Editing a helical minibinder against DNA polymerase III subunit chi

The starting design is a 91-residue helical minibinder that lays its third and fourth helices, and the loop between them, against a loop-rich face of DNA polymerase III subunit chi from Alphaproteobacteria. Every structure here is a prediction, and every statement about binding is drawn from those predictions rather than from measurement.

Target sequence: MTDISFYHLQRQSLNQALPKLLQKVLERGHRAVVITGNKEMMEELDQVLWSFDPASFLPHGSKGYKWADSQPVYISTEMENPNKADVLVLTDGCKMEDFDGFARVLEMFDGTDPEKVQAARERWTAYKSSGHTLTYWQQTEAGGWSQKAS

Starting binder sequence: MSKEELEELEENAKRIKEFMKKMEEYVPNDTEEFKEFMEILELAKKNLEASRIFVKMIDAYIPPDLPPEEEAELYKELPKPFLIKLKNFFQ

The predicted pose of the binder on its target:
């Protein structure tokens, strides 16, 4: 059974919200693998992680780069765990696969798209019936996260 | 600046200097990107927070004891993202 957190994006895009979440993952001593729906998304996120916070450094690597699997944040278009991450991040467009072996799963989805919201609710129902521990976060007007009851 | 912070800056500056020597060895020296990178590294040698960021980047992306061929590949690839990072810091 896995802890699964759904992140309902509203005011920020994935690229605006995810870097801060990854910072928190690393600050807590964890490693992350991020699965994107395509290579363009992977490359764009990689570039964003270099620049999102001028005052800090977030070590990361992407599939296809040398020694990327040694980094605490690894970005891929395929469901894999080459950097031995304990946190899995799923983004829009990635294929749903078995995520056994992760302590936490972060499901990031575009909350402005009603079809993606409905798909997320269906995944929520399936995960809950499978006995996973679920948390739902909705982005506030101020850019923070509000936990929703479910 | 404390005595400990000055000692840290000196140690970090030595590591940045070592990186600069490897850059000169492995990467064409006549490009604008190379010249810009060397200039910003001189600034980082004198700024404690920038030096800390750069040392963390070195530690994360340059494994110790690489064969020269593999080391050369890294020094050809790493300057672009490292330059972007430091430019953001000094903005």
């Amino acid at each position: 059974m896995t802890d699964i957190s759904f992140y309902h994006l509203q005011r920020q895009s994935l690229n605006q919200a995810l870097p801060k979440l990854l910072q928190k993952v690393l600050e807590r001593g964890h490693r992350a693998v991020v699965i994107t729906g395509n290579k363009e998304m992977m490359e764009e996120l990689d570039q964003v992680l270099w620049s999102f916070d001028p005052a800090s450094f977030l070590p990361h690597g992407s599939k296809g780069y040398k020694w990327a699997d040694s980094q605490p944040v690894y970005i891929s278009t395929e469901m894999e765990n080459p950097n031995k991450a304990d946190v899995l991040v799923l983004t829009d467009g990635c294929k749903m696969e078995d995520f056994d072996g992760f302590a936490r799963v972060l499901e990031m989805f575009d909350g402005t798209d009603p079809e993606k919201v409905q798909a997320a609710r269906e995944r929520w129902t399936a995960y809950k019936s499978s006995g996973h521990t679920l948390t739902y976060w909705q982005q506030t007007e101020a850019g923070g996260w509000s936990q929703k009851a479910s | 600046m404390s005595k400990e912070e000055l000692e840290e800056l000196e140690e970090n500056a030595k590591r940045i200097k070592e990186f600069m020597k490897k850059m000169e060895e492995y990467v064409p020296n006549d490009t604008e990107e190379f010249k810009e990178f060397m200039e910003i590294l001189e600034l980082a040698k004198k700024n404690l927070e920038a030096s800390r960021i750069f040392v963390k980047m070195i530690d994360a992306y340059i494994p110790p004891d690489l064969p020269p061929e593999e080391e050369a590949e890294l020094y050809k690839e790493l300057p672009k993202p490292f330059l972007i990072k430091l430019k953001n810091f000094f903005q």

On helix 3, binder Lys56, Met57, Ala60 and Tyr61 gather around target Phe57, while Ile53 rests on target Ala55. Tyr61 also reaches target Trp50, His60 and Gln71. From helix 4, binder Pro81, Phe82 and Lys85 cover target Trp50, and Asn88 meets target Ser51 and Pro54. At the other end of the site, binder Pro63, Leu66 and Leu74 lie against target Trp67, and Glu70 and Glu73 form salt bridges with target Lys66. All edits are to the binder, and each candidate is built on and compared with the incumbent, the best design so far.

The first candidate carries F82I, which is expected to hurt badly. Phe82 lies against the indole of target Trp50, and with isoleucine there the binder can no longer be placed on the target with confidence. Both side chains are hydrophobic, so the loss probably reflects shape: a short, beta-branched residue cannot offer the reach or flat face of a phenyl ring. The starting design remains the incumbent.

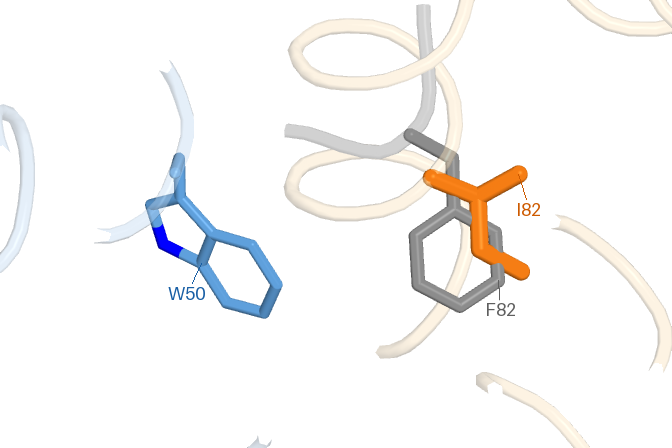
F82I beside target Trp50, with the old side chain in gray, the new one in orange and the target in blue. Only one of the repeated predictions is pictured each time, with dashes for its possible hydrogen bonds; the discussion ignores those that don't recur across predictions.

Next come E70D, L74G and K85R together, and the combination is predicted to be strongly deleterious. No reliable binding mode emerges. Aspartate shortens the acid that reaches target Lys66, and glycine removes the side chain touching target Trp67 while making helix 4 more flexible. Arginine replaces a lysine that lies along target Trp50 and hydrogen-bonds to the backbone of target Asp53 and Ser56. Any of these could matter, and the set is discarded.

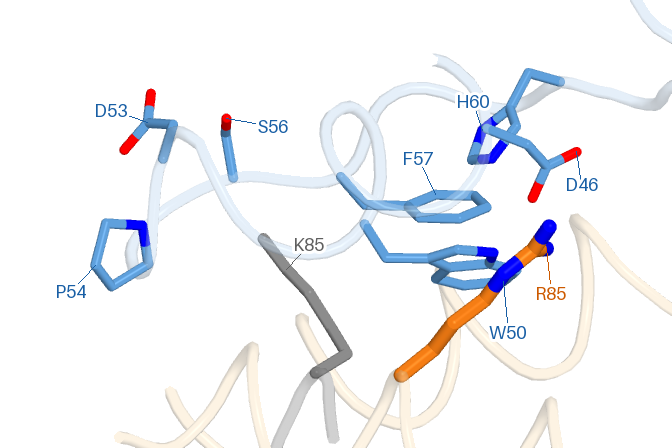
K85R laid onto the earlier design's pose, among target residues including Trp50, Asp53, Pro54 and Ser56.

The following candidate combines K56A, P68E and E77S, which are expected to help. Ala56 still touches target Phe57, so that contact does not need the long, charged lysine. Positions 68 and 77, both in helix 4, have no consistent contact with the target before or after, and binder Pro63 and Leu66 actually lose touch with target Trp67. The contacts therefore do not explain the gain, and no single edit can be credited. All three go forward in the new incumbent.

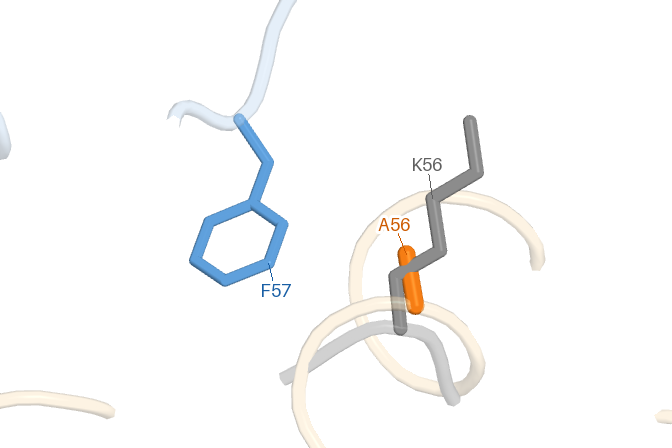
K56A next to target Phe57.

With E73Y, K85L and N88P, the prediction is strongly deleterious. Glu73 pairs with target Lys66 and, in this incumbent, also leans on target Trp67; tyrosine gives up that charge. Leucine at 85 has no amine to offer the target's backbone. Proline replaces an asparagine resting on target Ser51 and Pro54 and may distort the end of helix 4. The complex becomes too uncertain to show which matters most, and the incumbent stays.

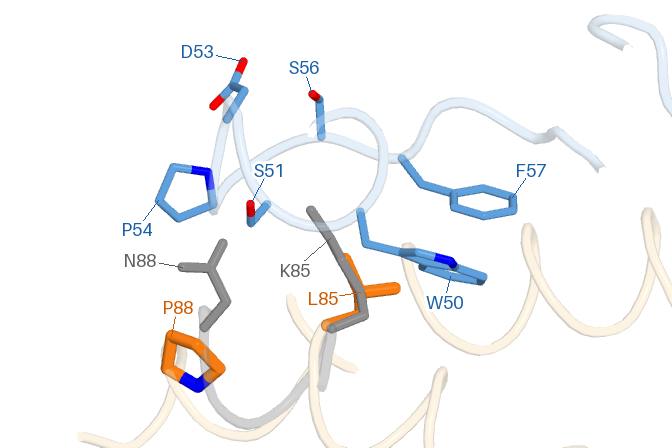
K85L and N88P laid onto the earlier design's pose, near target Trp50, Ser51, Asp53, Pro54 and Ser56.

E73A on its own is expected to hurt. Alanine keeps neither the salt bridge to target Lys66 nor the contact with target Trp67. Binder Leu74 also comes away from that tryptophan, while Pro63 and Leu66 return to it, apparently without making up the difference. Glutamate seems to suit this spot because its carbon stem can lie against the ring while its carboxylate meets the lysine, so Glu73 is retained.

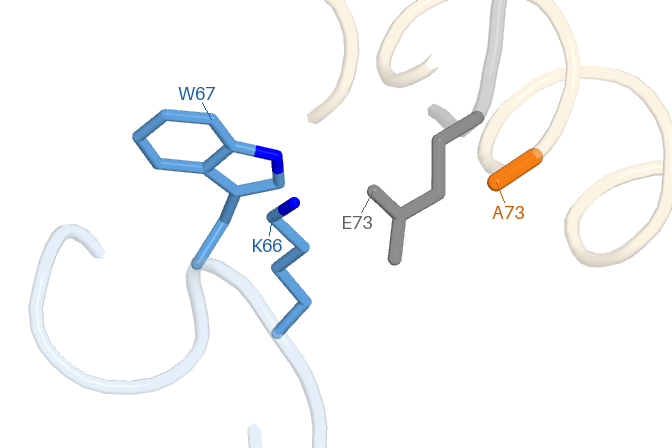
E73A with target Lys66 and Trp67.

Near the end of helix 4, the edit F89H is predicted to be deleterious. Phe89 only grazes target Pro54 and Ala55, whereas histidine makes a hydrogen bond to the backbone of Pro54. At the same time, binder Ile53 loses its contact with target Ala55. The phenylalanine may help hold this nonpolar edge together, and a new hydrogen bond, which must also pay for displaced water, need not compensate. The edit is dropped.

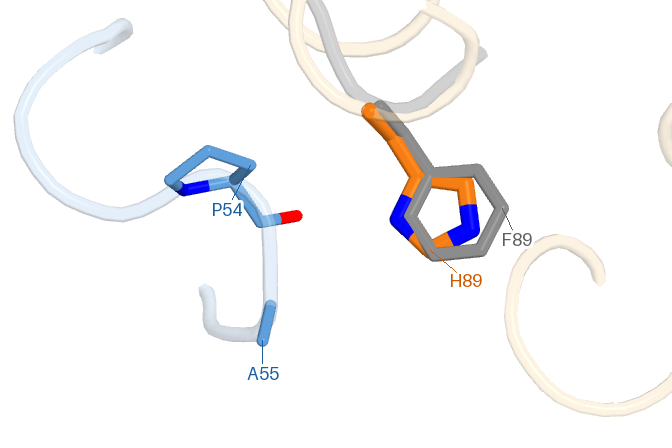
F89H beside target Pro54 and Ala55.

Another single edit, E71L, is predicted to be beneficial. Neither glutamate nor leucine at this helix 4 position makes a lasting contact with the target, so the interface offers no direct explanation. Leucine favors helices and removes a negative charge from an acidic stretch, which might steady the segment bearing binder Glu70, Glu73 and Leu74. This candidate becomes the incumbent.

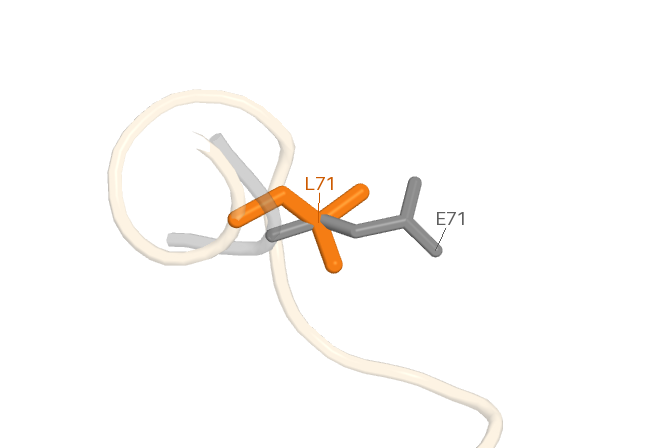
E71L, with no target residue close enough to be drawn.

Changing those neighbors together, with E70A, E73I and L74M, is expected to hurt a great deal. In the incumbent, Glu70 hydrogen-bonds to target Trp67, Glu73 engages both target Lys66 and Trp67, and Leu74 sits against Trp67. The candidate makes all three positions nonpolar and has no dependable docked arrangement. Leaving the target's lysine without an acid is a plausible cause, in keeping with E73A, though the other edits may contribute. None is kept.

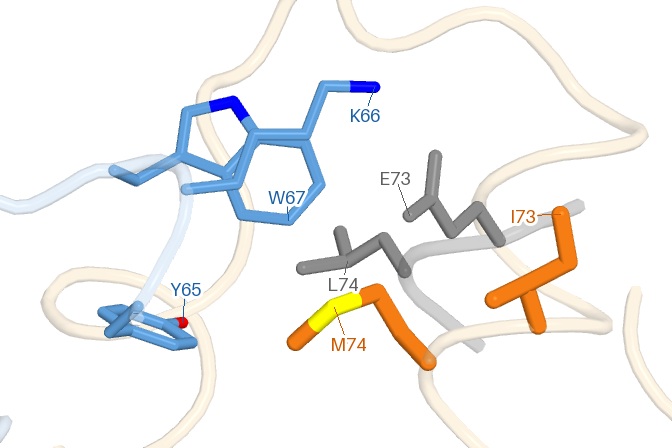
L74M and E73I near target Tyr65, Lys66 and Trp67.

On helix 3, M57W is predicted to be severely deleterious. Binder Met57 fits against target Phe57, and once it becomes tryptophan the binder has no well-defined place on the target. Pairing two aromatic rings might look attractive, but the likely problem is space: methionine is slender and can bend around the phenyl ring, whereas an indole is broad and rigid. Met57 stays.

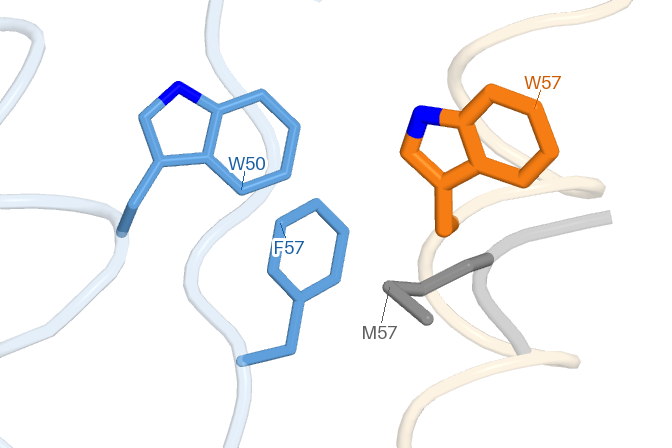
M57W with target Trp50 and Phe57.

L74A, tested alone, is expected to hurt. Ala74 still touches target Trp67, but binder Glu73 no longer does. Together with E73A, this suggests that the two neighbors support each other, since trimming either costs the other its contact with the ring. Leucine probably fills the space beside the tryptophan better than a methyl group can, and the incumbent keeps it.

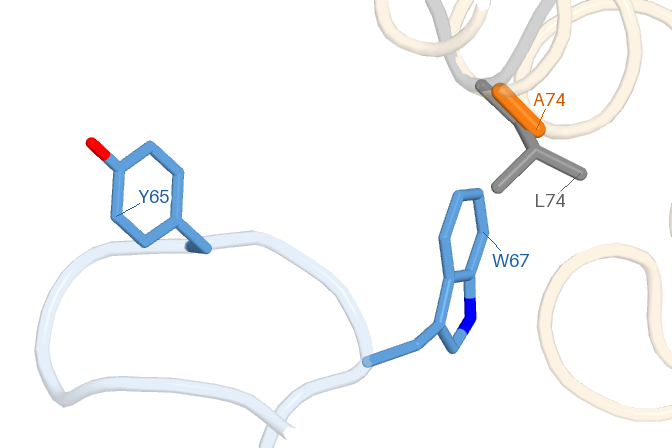
L74A near target Tyr65 and Trp67.

The trio A56K, L78Q and F82L is predicted to be highly deleterious. It restores the lysine beside target Phe57, puts a polar side chain where leucine brushes target Tyr65, and removes the aromatic ring facing target Trp50. No convincing complex results. The starting design docks with Lys56, so that edit seems an unlikely sole cause. F82L echoes F82I but is not isolated here, and all three edits are set aside.

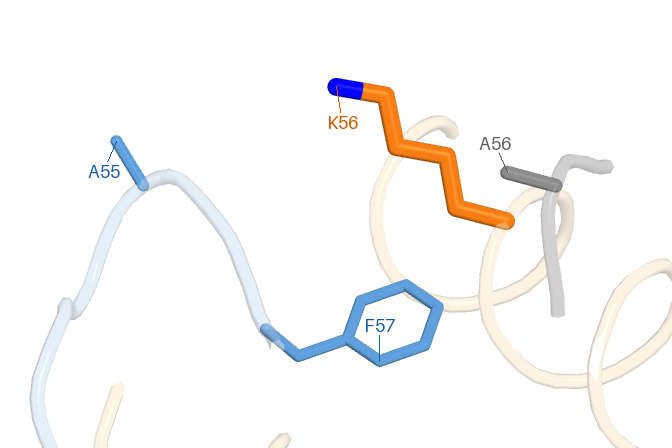
A56K beside target Ala55 and Phe57.

K85R now appears by itself and is expected to hurt. Like lysine, arginine lies along target Trp50 and hydrogen-bonds to the backbone of target Ser56, but it trades the bond to target Asp53 for backbone bonds to Trp50 and Pro54. The charge is conserved, so the inference is that this loop suits lysine's compact amine better than a broad guanidinium group. Because the complex stays well defined here, K85R probably does not account for the whole loss seen when it accompanied E70D and L74G. Lys85 is retained.

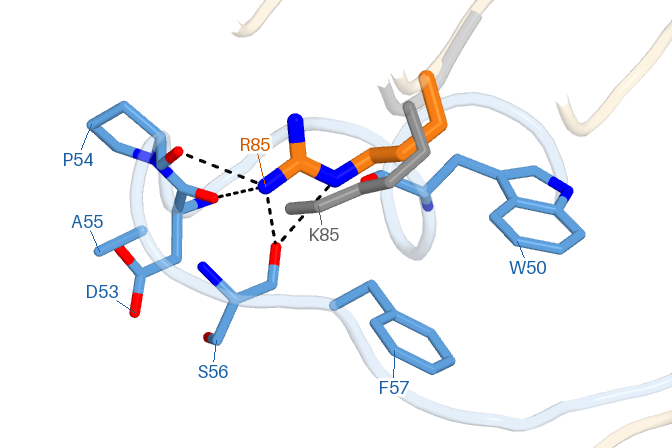
K85R among target Trp50, Asp53, Pro54 and Ser56.

For I53M, L74F and F82Y, the prediction is again strongly deleterious. Methionine replaces the isoleucine on target Ala55, phenylalanine adds bulk beside target Trp67, and tyrosine brings a hydroxyl to the position facing target Trp50. Each looks conservative, yet together they leave the binder's position unresolved. Crowding or a buried hydroxyl could be responsible, but the effects cannot be separated. The incumbent is unchanged.

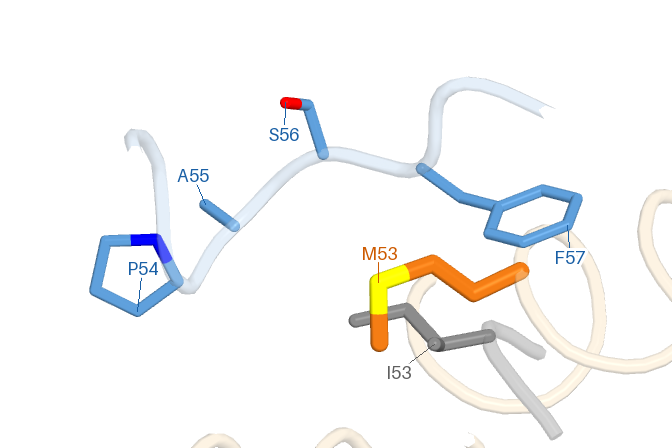
I53M near target Pro54, Ala55, Ser56 and Phe57.

A candidate with L6K, I40L and N88T is expected to help. Positions 6 and 40, on helices 1 and 2, make no steady contact with the target in either form. Thr88 rests on target Ser51 and Pro54 as asparagine did, and binder Ile84 newly contacts target Gln47 and Trp50. Helix 4 may settle more fully onto the target, either through threonine's compact shape or through adjustments within the bundle. The credit belongs to the set, which is carried forward as the incumbent.

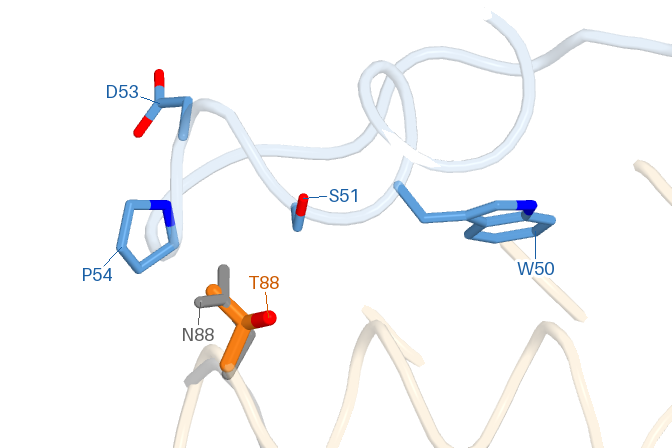
N88T with target Trp50, Ser51, Asp53 and Pro54.

Combining Y61H, E70K and F89S is predicted to be very deleterious. Tyr61 fits among target Trp50, Phe57, His60 and Gln71 and hydrogen-bonds to the backbone of His60, a reach that the shorter histidine is unlikely to match. Lysine at 70 turns a salt bridge with target Lys66 into a meeting of like charges, and serine at 89 removes the ring skimming target Pro54. With no trustworthy complex to inspect, the loss cannot be assigned to one edit, and the candidate is rejected.

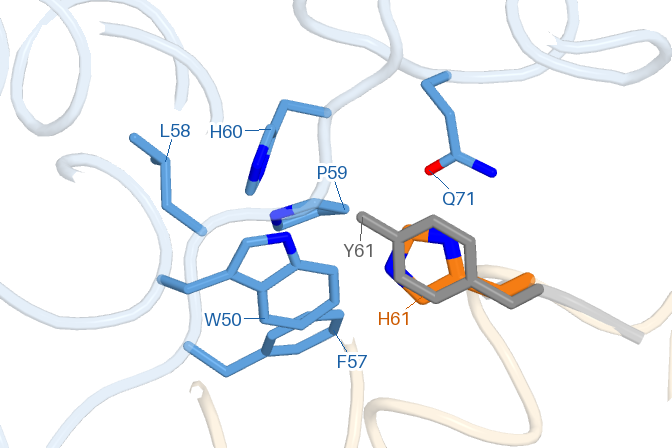
Y61H laid onto the earlier design's pose, among target residues including Trp50, Phe57, His60 and Gln71.

The best design overall carries L6K, I40L, K56A, P68E, E71L, E77S and N88T. It is predicted to bind far better than the start, and its interface is modelled with confidence. In this complex, binder Ser77 touches and hydrogen-bonds to target Tyr65, a contact not evident when the edit was introduced, and Leu66 is back against target Trp67.

Final binder sequence: MSKEEKEELEENAKRIKEFMKKMEEYVPNDTEEFKEFMELLELAKKNLEASRIFVAMIDAYIPPDLPEEELAELYKSLPKPFLIKLKTFFQ

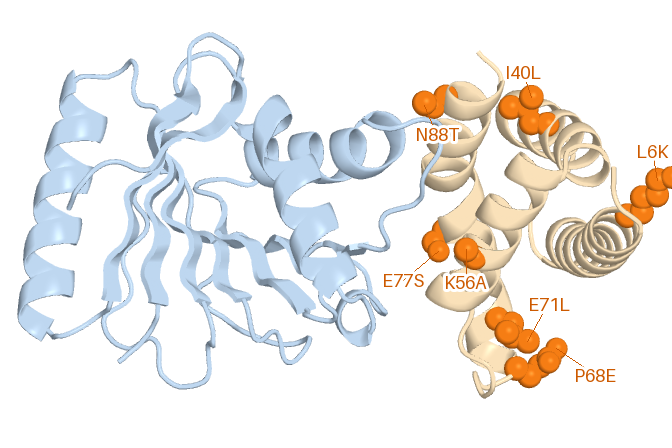
The final complex, with the target in pale blue, the binder in pale orange and the side chains that differ from the start as orange spheres.

What the predictions favor for this target is a closely fitted cover for its Trp50, Phe57 and Trp67. Around target Trp50, they favor phenylalanine at binder position 82 and lysine at 85, whose amine reaches the target's loop backbone, with Pro81 and Ile84 alongside. Around target Phe57, they favor flexible methionine at 57 and accommodate alanine at 56 and 60. Binder Tyr61 spans both patches, although it is never tested alone. At target Lys66 and Trp67, the preference is for glutamate at 73 and leucine at 74, with Glu70 as a further acidic partner. At the rim, Phe89 is preferred to histidine, and small polar side chains at 77 and 88 fit well.

The predictions argue against enlarging binder position 57, trimming 73 or 74, stripping the acids facing target Lys66, and assuming that similar residues are interchangeable at 82 or 85. Every predicted gain leaves those central side chains intact and comes from edits at the margins of the interface or away from it.